The target is Dopa 4,5-dioxygenase, an enzyme from Agaricomycetidae fungi, and the sequence here may cover just one domain. The binding site consists mostly of loops, with prolines and other nonpolar residues lying among charged ones.

Target sequence: MSVEALLTNFSKDMTGEEIQALVLQAKGASVSTPTTTTTTPGARSVAYDAFQAPILPSTNGFDFHIYHMQNIASEAKFARELHEKIIKEFPELRTYPLWEKPMGSHPTAMFEVDTFTPHQTGALFSWLVVNRGPCSVLVHPNTGNPLRDHTELATWIGKQWPLDTEILKSISA

The starting design is an 83-residue helical minibinder: MVELDEEEKELLYLFAQFQIKWAKEYYGDNPPEDLEERVETMKAVAKKYGLPDPDEEDPPSEEELLKNPELWIRLGRIVNAVF

Computed backbone of the complex, before any changes:
């Protein structure tokens, strides 16, 4: 489209700045320019590829704490088998040893699985929704504020458990 | 056996009632061995502390516990100590 054609076809609703931008663009098109790809159809959010602030990039993005009642034999057996299945299914994730008794802020026996990308987090989350059985799961980010991470920013799959937040308060101070 | 005061025993009883209710809700009309084992475990824990059968009455809602953060923290400590 020539500059002259642009000047004769502008809508009265356009600002002078918009008109100038179109004219400059038309002048640039009359000069040989590199072909740019304008086709990123299906371009997706950067949130698919990287955790967003305030999640710390220098740590794993999320912790998944998987709890079971250690005094119920069938649940303890299920949790041990689940732990082995996660290691096999997601060998790239950091899976901690199963603790058969409560530790720290955790009210029952548990094990932890860490994820490092949004893809891993979504995959493990959706997998656990259908495979966790009777185990409850605490999902929380790592932002440098453990109390907020385990409370305000936490998501539970299954029954929520009461955490010992006094330890978390002392660490977060 | 961990010693509990009377208030802590009451919280443990509420927890046991809730655990039975939650298991019944989770398993619904398909009561597997895990439901029976959880119920028996909660009854045994209650009996150990001289408490009534936690399956005899429905618990109050979780909302009451969540309204009292000090009791919620103590409940977490009791669960940690007993289980």

All structures and outcomes below are computed predictions, with no experimental check behind them. Each variant is made from, and compared with, the best design so far, called the template.

## Variant 1: D34E, L66Q, N80K

Q: Binder D34 grazes target S74, L66 has no steady partner, and N80, on helix 4, lies against target P102 and hydrogen-bonds to the H106 backbone. What do D34E, L66Q and N80K do?

A: Predicted affinity rises sharply, and this becomes the template. K80 forms salt bridges with target E17 and D164, rests on P102 and P107, and hydrogen-bonds to the G104 backbone. E34 settles against target S74, and Q66 brushes target Q160. Lysine seems well suited to reaching past prolines toward acids, though the three swaps share the credit.

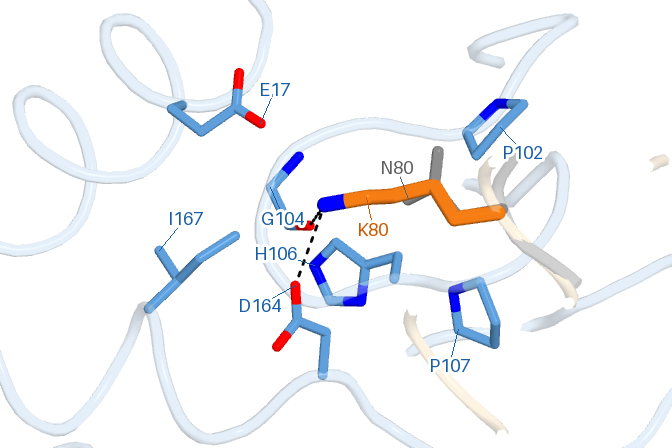
N80K near target E17, P102, G104, P107 and D164, with the old side chain gray, the new one orange and target residues blue. The close-ups each come from a single predicted structure, whose polar contacts are dashed; the text counts only contacts that most of the models share.

## Variant 2: Q66S, G76V, R77Y

Q: Binder Q66 brushes target Q160, G76 skims target P107 and P162 through D164, and R77 forms salt bridges with target D164 and E166. How do Q66S, G76V and R77Y fare?

A: They are predicted to be very damaging, leaving no reliable binding pose. Valine may crowd a tight spot on helix 4, while tyrosine removes a charge suited to the nearby acids.

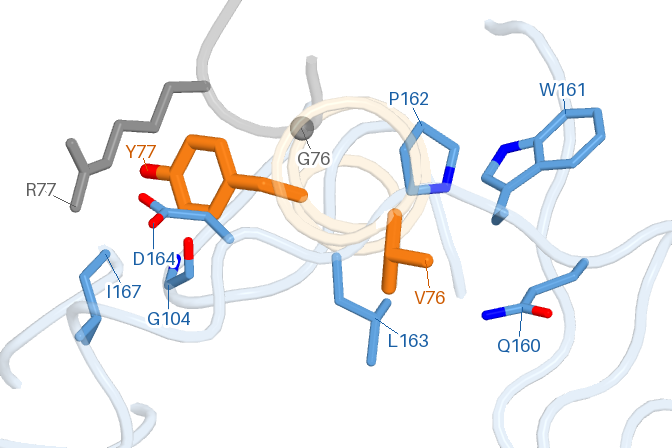
R77Y and G76V, laid onto the template's pose, near target P162, L163 and D164.

## Variant 3: A16L, E62W

Q: Binder A16, on helix 1, makes no steady target contact, while E62, on helix 3, forms a salt bridge with target K159. What follows from A16L and E62W?

A: The pair is predicted to be advantageous and is carried forward. W62 hydrogen-bonds to the backbone of target Q160, while L16 still has no steady partner. Tryptophan may fit this loop better, or leucine may firm up the binder's fold; the two effects cannot be separated.

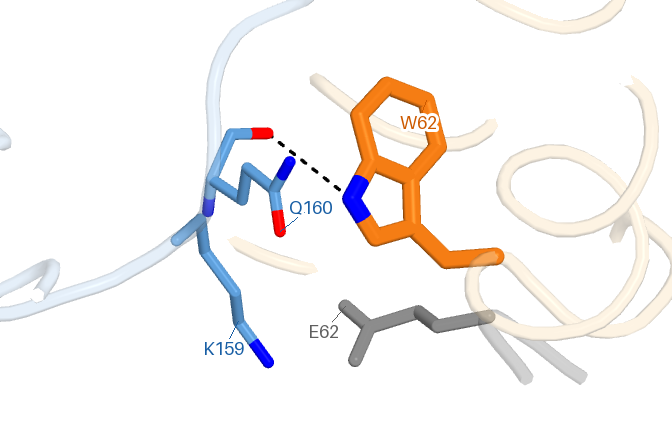
E62W beside target K159 and Q160.

## Variant 4: E25N

Q: On helix 1, binder E25 forms a salt bridge with target K159. What happens with E25N?

A: Predicted affinity falls. The shorter, neutral asparagine makes no lasting target contact, so the lost charge pairing is the likely cause.

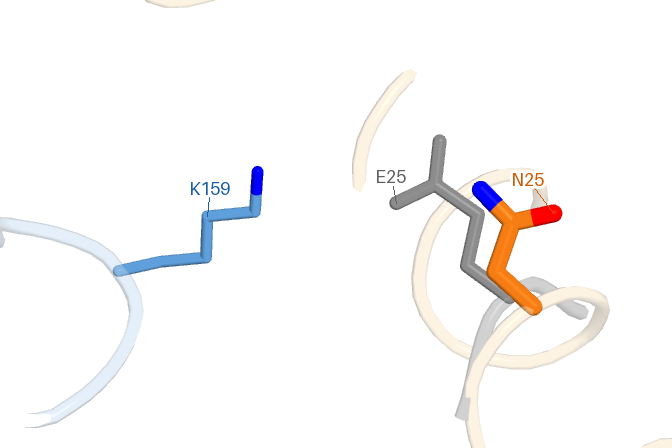
E25N beside target K159.

## Variant 5: Y26K

Q: Binder Y26, also on helix 1, rests against target G133 and P134. How does Y26K fare?

A: This single swap is predicted to be highly damaging, and the binder can no longer be placed with confidence. A glycine and proline surface probably favors a broad ring over a flexible, charged chain.

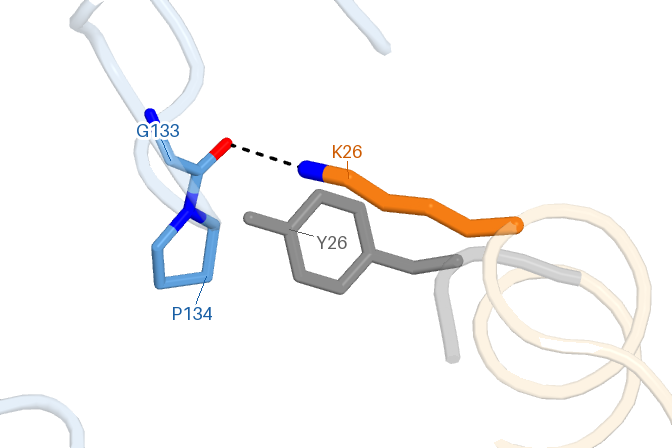
Y26K beside target G133 and P134.

## Variant 6: L75F

Q: Binder L75, on helix 4, sits against target P162. What does L75F do?

A: Predicted affinity falls steeply. F75 still touches target P162, so the contacts alone do not explain the result. Perhaps the larger, stiffer ring fits poorly in the space leucine occupies.

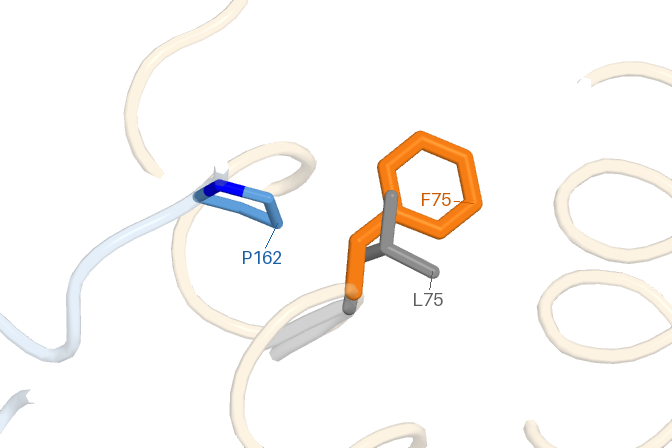
L75F beside target P162.

## Variant 7: I73L, R77V

Q: Binder I73 and R77, a turn apart on helix 4, both touch target D164, with R77 also forming a salt bridge. What comes of I73L and R77V?

A: Together they are predicted to be severely damaging, and no dependable complex emerges. Valine cannot pair with the acid, which is a plausible cause, although the changed branching at position 73 could also matter.

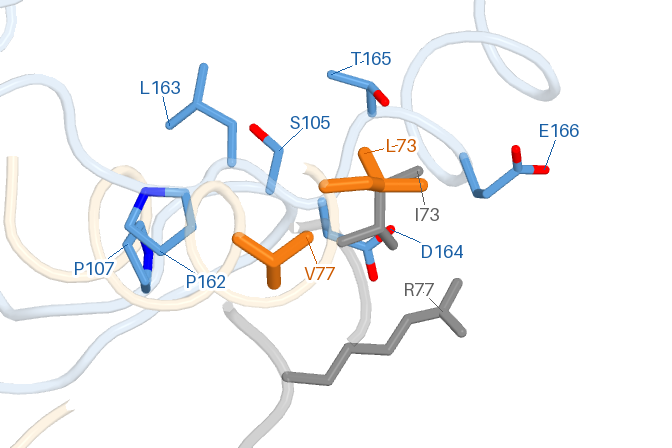
R77V and I73L, placed on the template's pose, near target L163, D164, T165 and E166.

## Variant 8: E37P, F83D

Q: Binder E37, on helix 2, touches target I72 and hydrogen-bonds to A73 and S74. The binder's terminal F83 lies against target M69 and N71, its backbone hydrogen-bonded to Q70. What about E37P with F83D?

A: Predicted affinity falls a long way, and the pose becomes uncertain. Proline lacks glutamate's hydrogen-bonding group and may distort the helix, while aspartate would put a charge beside a nonpolar methionine.

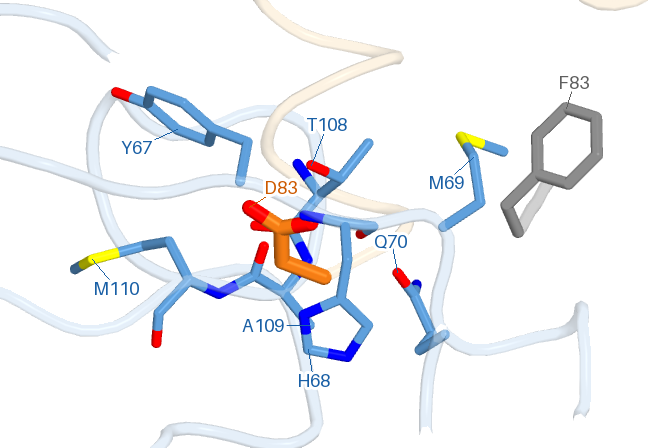
F83D, overlaid on the template's pose, near target M69, Q70 and T108.

## Variant 9: R38Y, K80R, F83I

Q: Binder R38, on helix 2, touches target I72 and pairs with E75. K80 contacts target P102, G104 and P107, and F83 covers target M69 and N71. How do R38Y, K80R and F83I turn out?

A: The combination is predicted to be very damaging, with no convincing placement of the binder. A lost salt bridge at 38, a bulkier charged tip at 80 and a missing ring at 83 could each contribute.

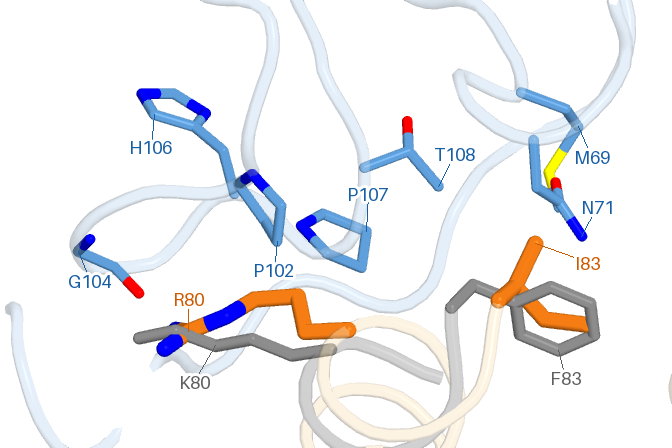
K80R and F83I, laid onto the template's pose, near target M69, N71, P102, G104 and P107.

## Variant 10: Y26W, W72V

Q: Binder Y26 meets target G133 and P134, while W72, on helix 4, spans target Q160, W161 and P162. What do Y26W and W72V bring?

A: Predicted affinity falls. Of those target partners, W26 keeps only G133 and V72 only P162. Valine is probably too small to cover the loop, and tryptophan may sit less neatly than tyrosine, but neither swap is tested alone.

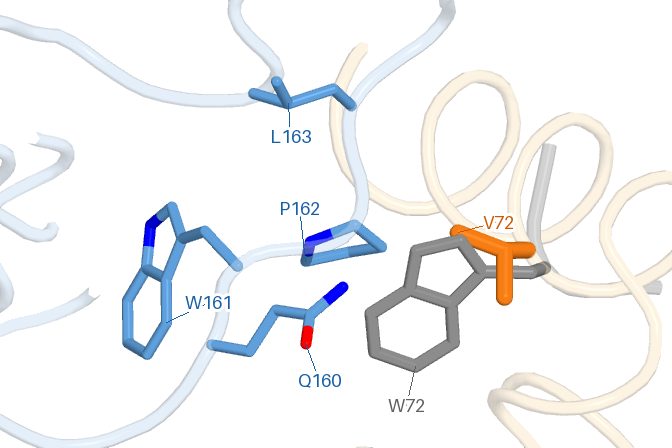
W72V beside target Q160, W161, P162 and L163.

## Variant 11: E25M

Q: Binder E25 pairs its negative charge with target K159. How does E25M, a long but uncharged replacement, compare?

A: It is predicted to be damaging, and M25 finds no steady target partner. Since methionine and asparagine both lose the salt bridge and both lose ground, charge appears to be what matters here.

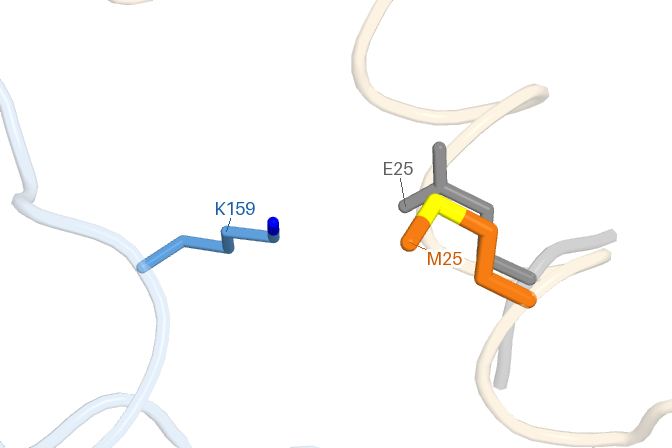
E25M beside target K159.

## Variant 12: E34I, W72L, F83M

Q: Binder E34 touches target S74, W72 lies along target Q160 through P162, and F83 rests on target M69 and N71. What is the effect of E34I, W72L and F83M?

A: There is a large fall in predicted affinity. I34 still touches target S74, but L72 only grazes target P162 and L163. M83 makes a backbone hydrogen bond to target N71 without the old packing. Nonpolar chains may be poor substitutes for these broad rings, though the change at 34 could also count.

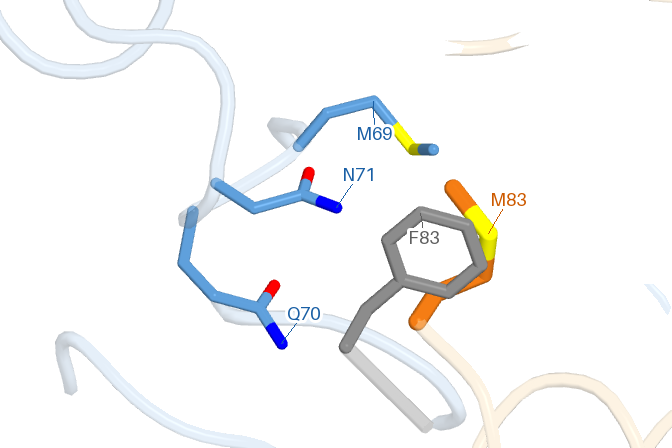
F83M beside target M69, Q70 and N71.

## Variant 13: F15D, E37M, F83N

Q: Binder F15, on helix 1, nestles against target M69 and W161, E37 hydrogen-bonds to target A73 and S74, and F83 also meets target M69. Where do F15D, E37M and F83N lead?

A: Predicted affinity falls sharply, and no trustworthy pose remains. The likely explanation is mismatched chemistry: small polar groups replace the rings around target M69, while methionine cannot reproduce glutamate's hydrogen bonds.

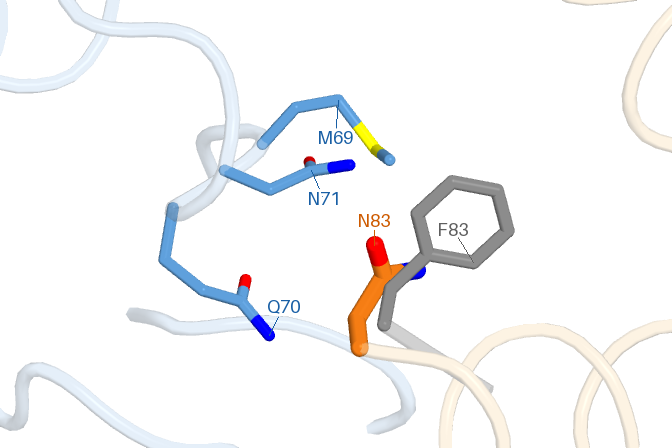
F83N, placed on the template's pose, beside target M69, Q70 and N71.

## Variant 14: Q19L, I73V, F83Y

Q: Binder Q19, on helix 1, lightly contacts target M69 and W161, I73 touches target D164, and F83 sits on target M69 and N71. What happens with Q19L, I73V and F83Y?

A: These swaps are predicted to be highly damaging, leaving the binder's position unresolved. Tyrosine's added hydroxyl may be hard to accommodate, but losing glutamine's polar group or shortening residue 73 could equally be responsible.

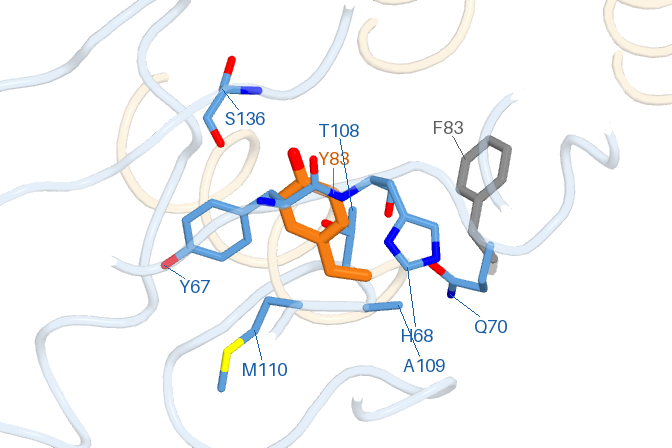
F83Y, overlaid on the template's pose, near target Y67, H68, Q70 and T108.

## Variant 15: R77S, K80W

Q: Binder R77 pairs with target D164, and K80 lies over target P102 and P107 while hydrogen-bonding to the G104 backbone. How do R77S and K80W fare?

A: Predicted affinity falls heavily, with no well-defined complex. Both swaps strip positive charge from a face of helix 4 that meets target acids, and tryptophan may also be too bulky beside the prolines.

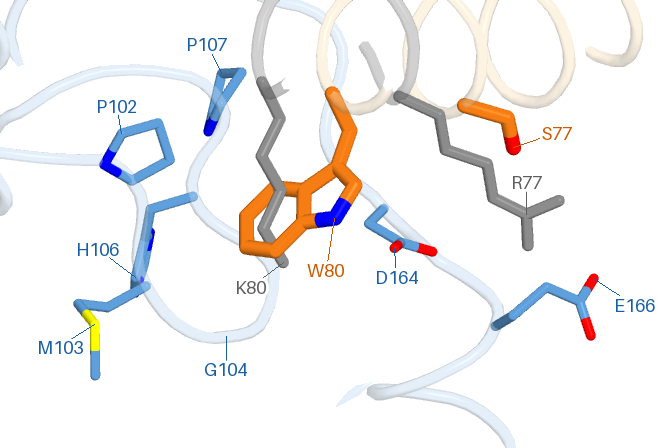
K80W and R77S near target P102, G104, P107, D164 and E166.

## Variant 16: I73S, R77N, F83Y

Q: Binder I73 and R77 contact target D164, while F83 contacts target M69, Q70 and N71. What do I73S, R77N and F83Y do together?

A: The set is predicted to be severely damaging, and the binder has no credible pose. Less packing at 73 and lost charge at 77 are plausible causes. F83Y again comes with other swaps, so its own effect remains unknown.

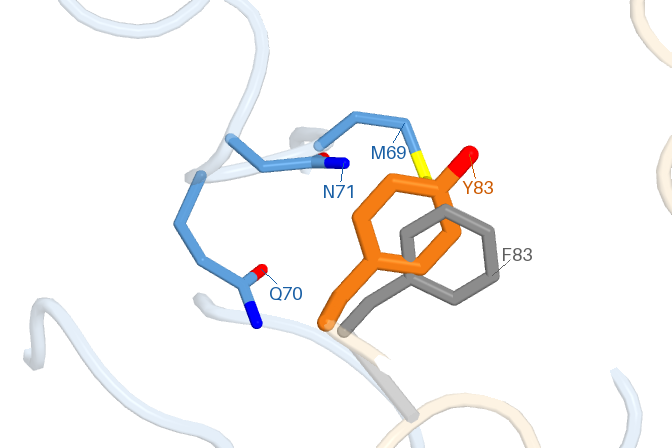
F83Y, laid onto the template's pose, beside target M69, Q70 and N71.

## Variant 17: I73Y

Q: Binder I73, on helix 4, leans against target D164. What does I73Y do?

A: Predicted affinity rises, and the swap is kept. Y73 now lies against target T151, L163 and T165, and neighboring binder W72 gains a hydrogen bond to the backbone of target Q160. The longer aromatic side chain probably reaches a surface that isoleucine cannot.

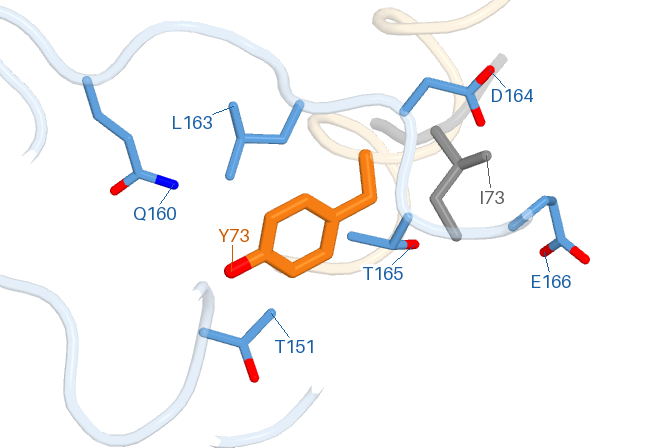
I73Y near target T151, L163, D164 and T165.

## What this target wants

The best design is variant 17, which carries A16L, D34E, E62W, L66Q, I73Y and N80K. Its interface is modelled with confidence, and its predicted affinity is far above that of the starting design.

Final sequence: MVELDEEEKELLYLFLQFQIKWAKEYYGDNPPEELEERVETMKAVAKKYGLPDPDEEDPPSWEELQKNPELWYRLGRIVKAVF

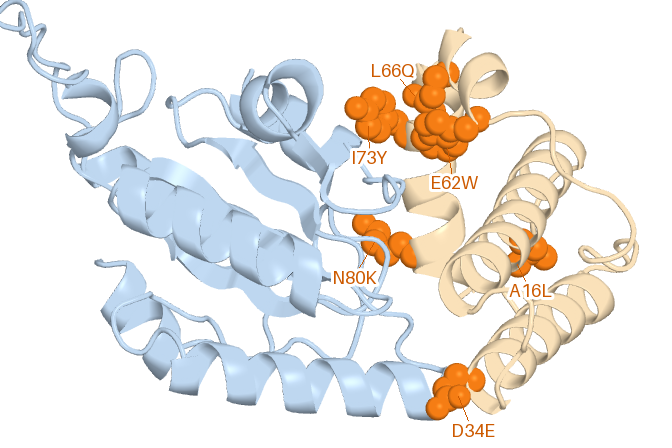
The final complex, with the target pale blue, the binder pale orange and side chains that differ from the start as orange spheres.

The predictions favor a binder that lines the target stretch from K159 to T165 with aromatic side chains: W22, W62, W72 and Y73. Of these, only Y73 is supported by a swap made alone. Size still has to fit, since binder position 75 prefers leucine to phenylalanine against target P162. Rings also appear favored at binder Y26, against target G133 and P134, and at F83, against target M69, although F83 is never changed by itself.

Around this packing, the favored designs match charges. Binder position 25 calls for an acid opposite target K159, and lysine at 80 reaches target E17 and D164. On helix 2, E37 hydrogen-bonds to target A73 and S74, while R38 pairs with target E75. Binder R77 is not among the final design's main contacts, yet every variant replacing it fares far worse, always alongside other swaps.

The predictions argue against neutralizing binder position 25, putting lysine at 26 or placing phenylalanine at 75. With less certainty, because the swaps come in groups, they also discourage shrinking W72, replacing F83 and removing positive charge from helix 4.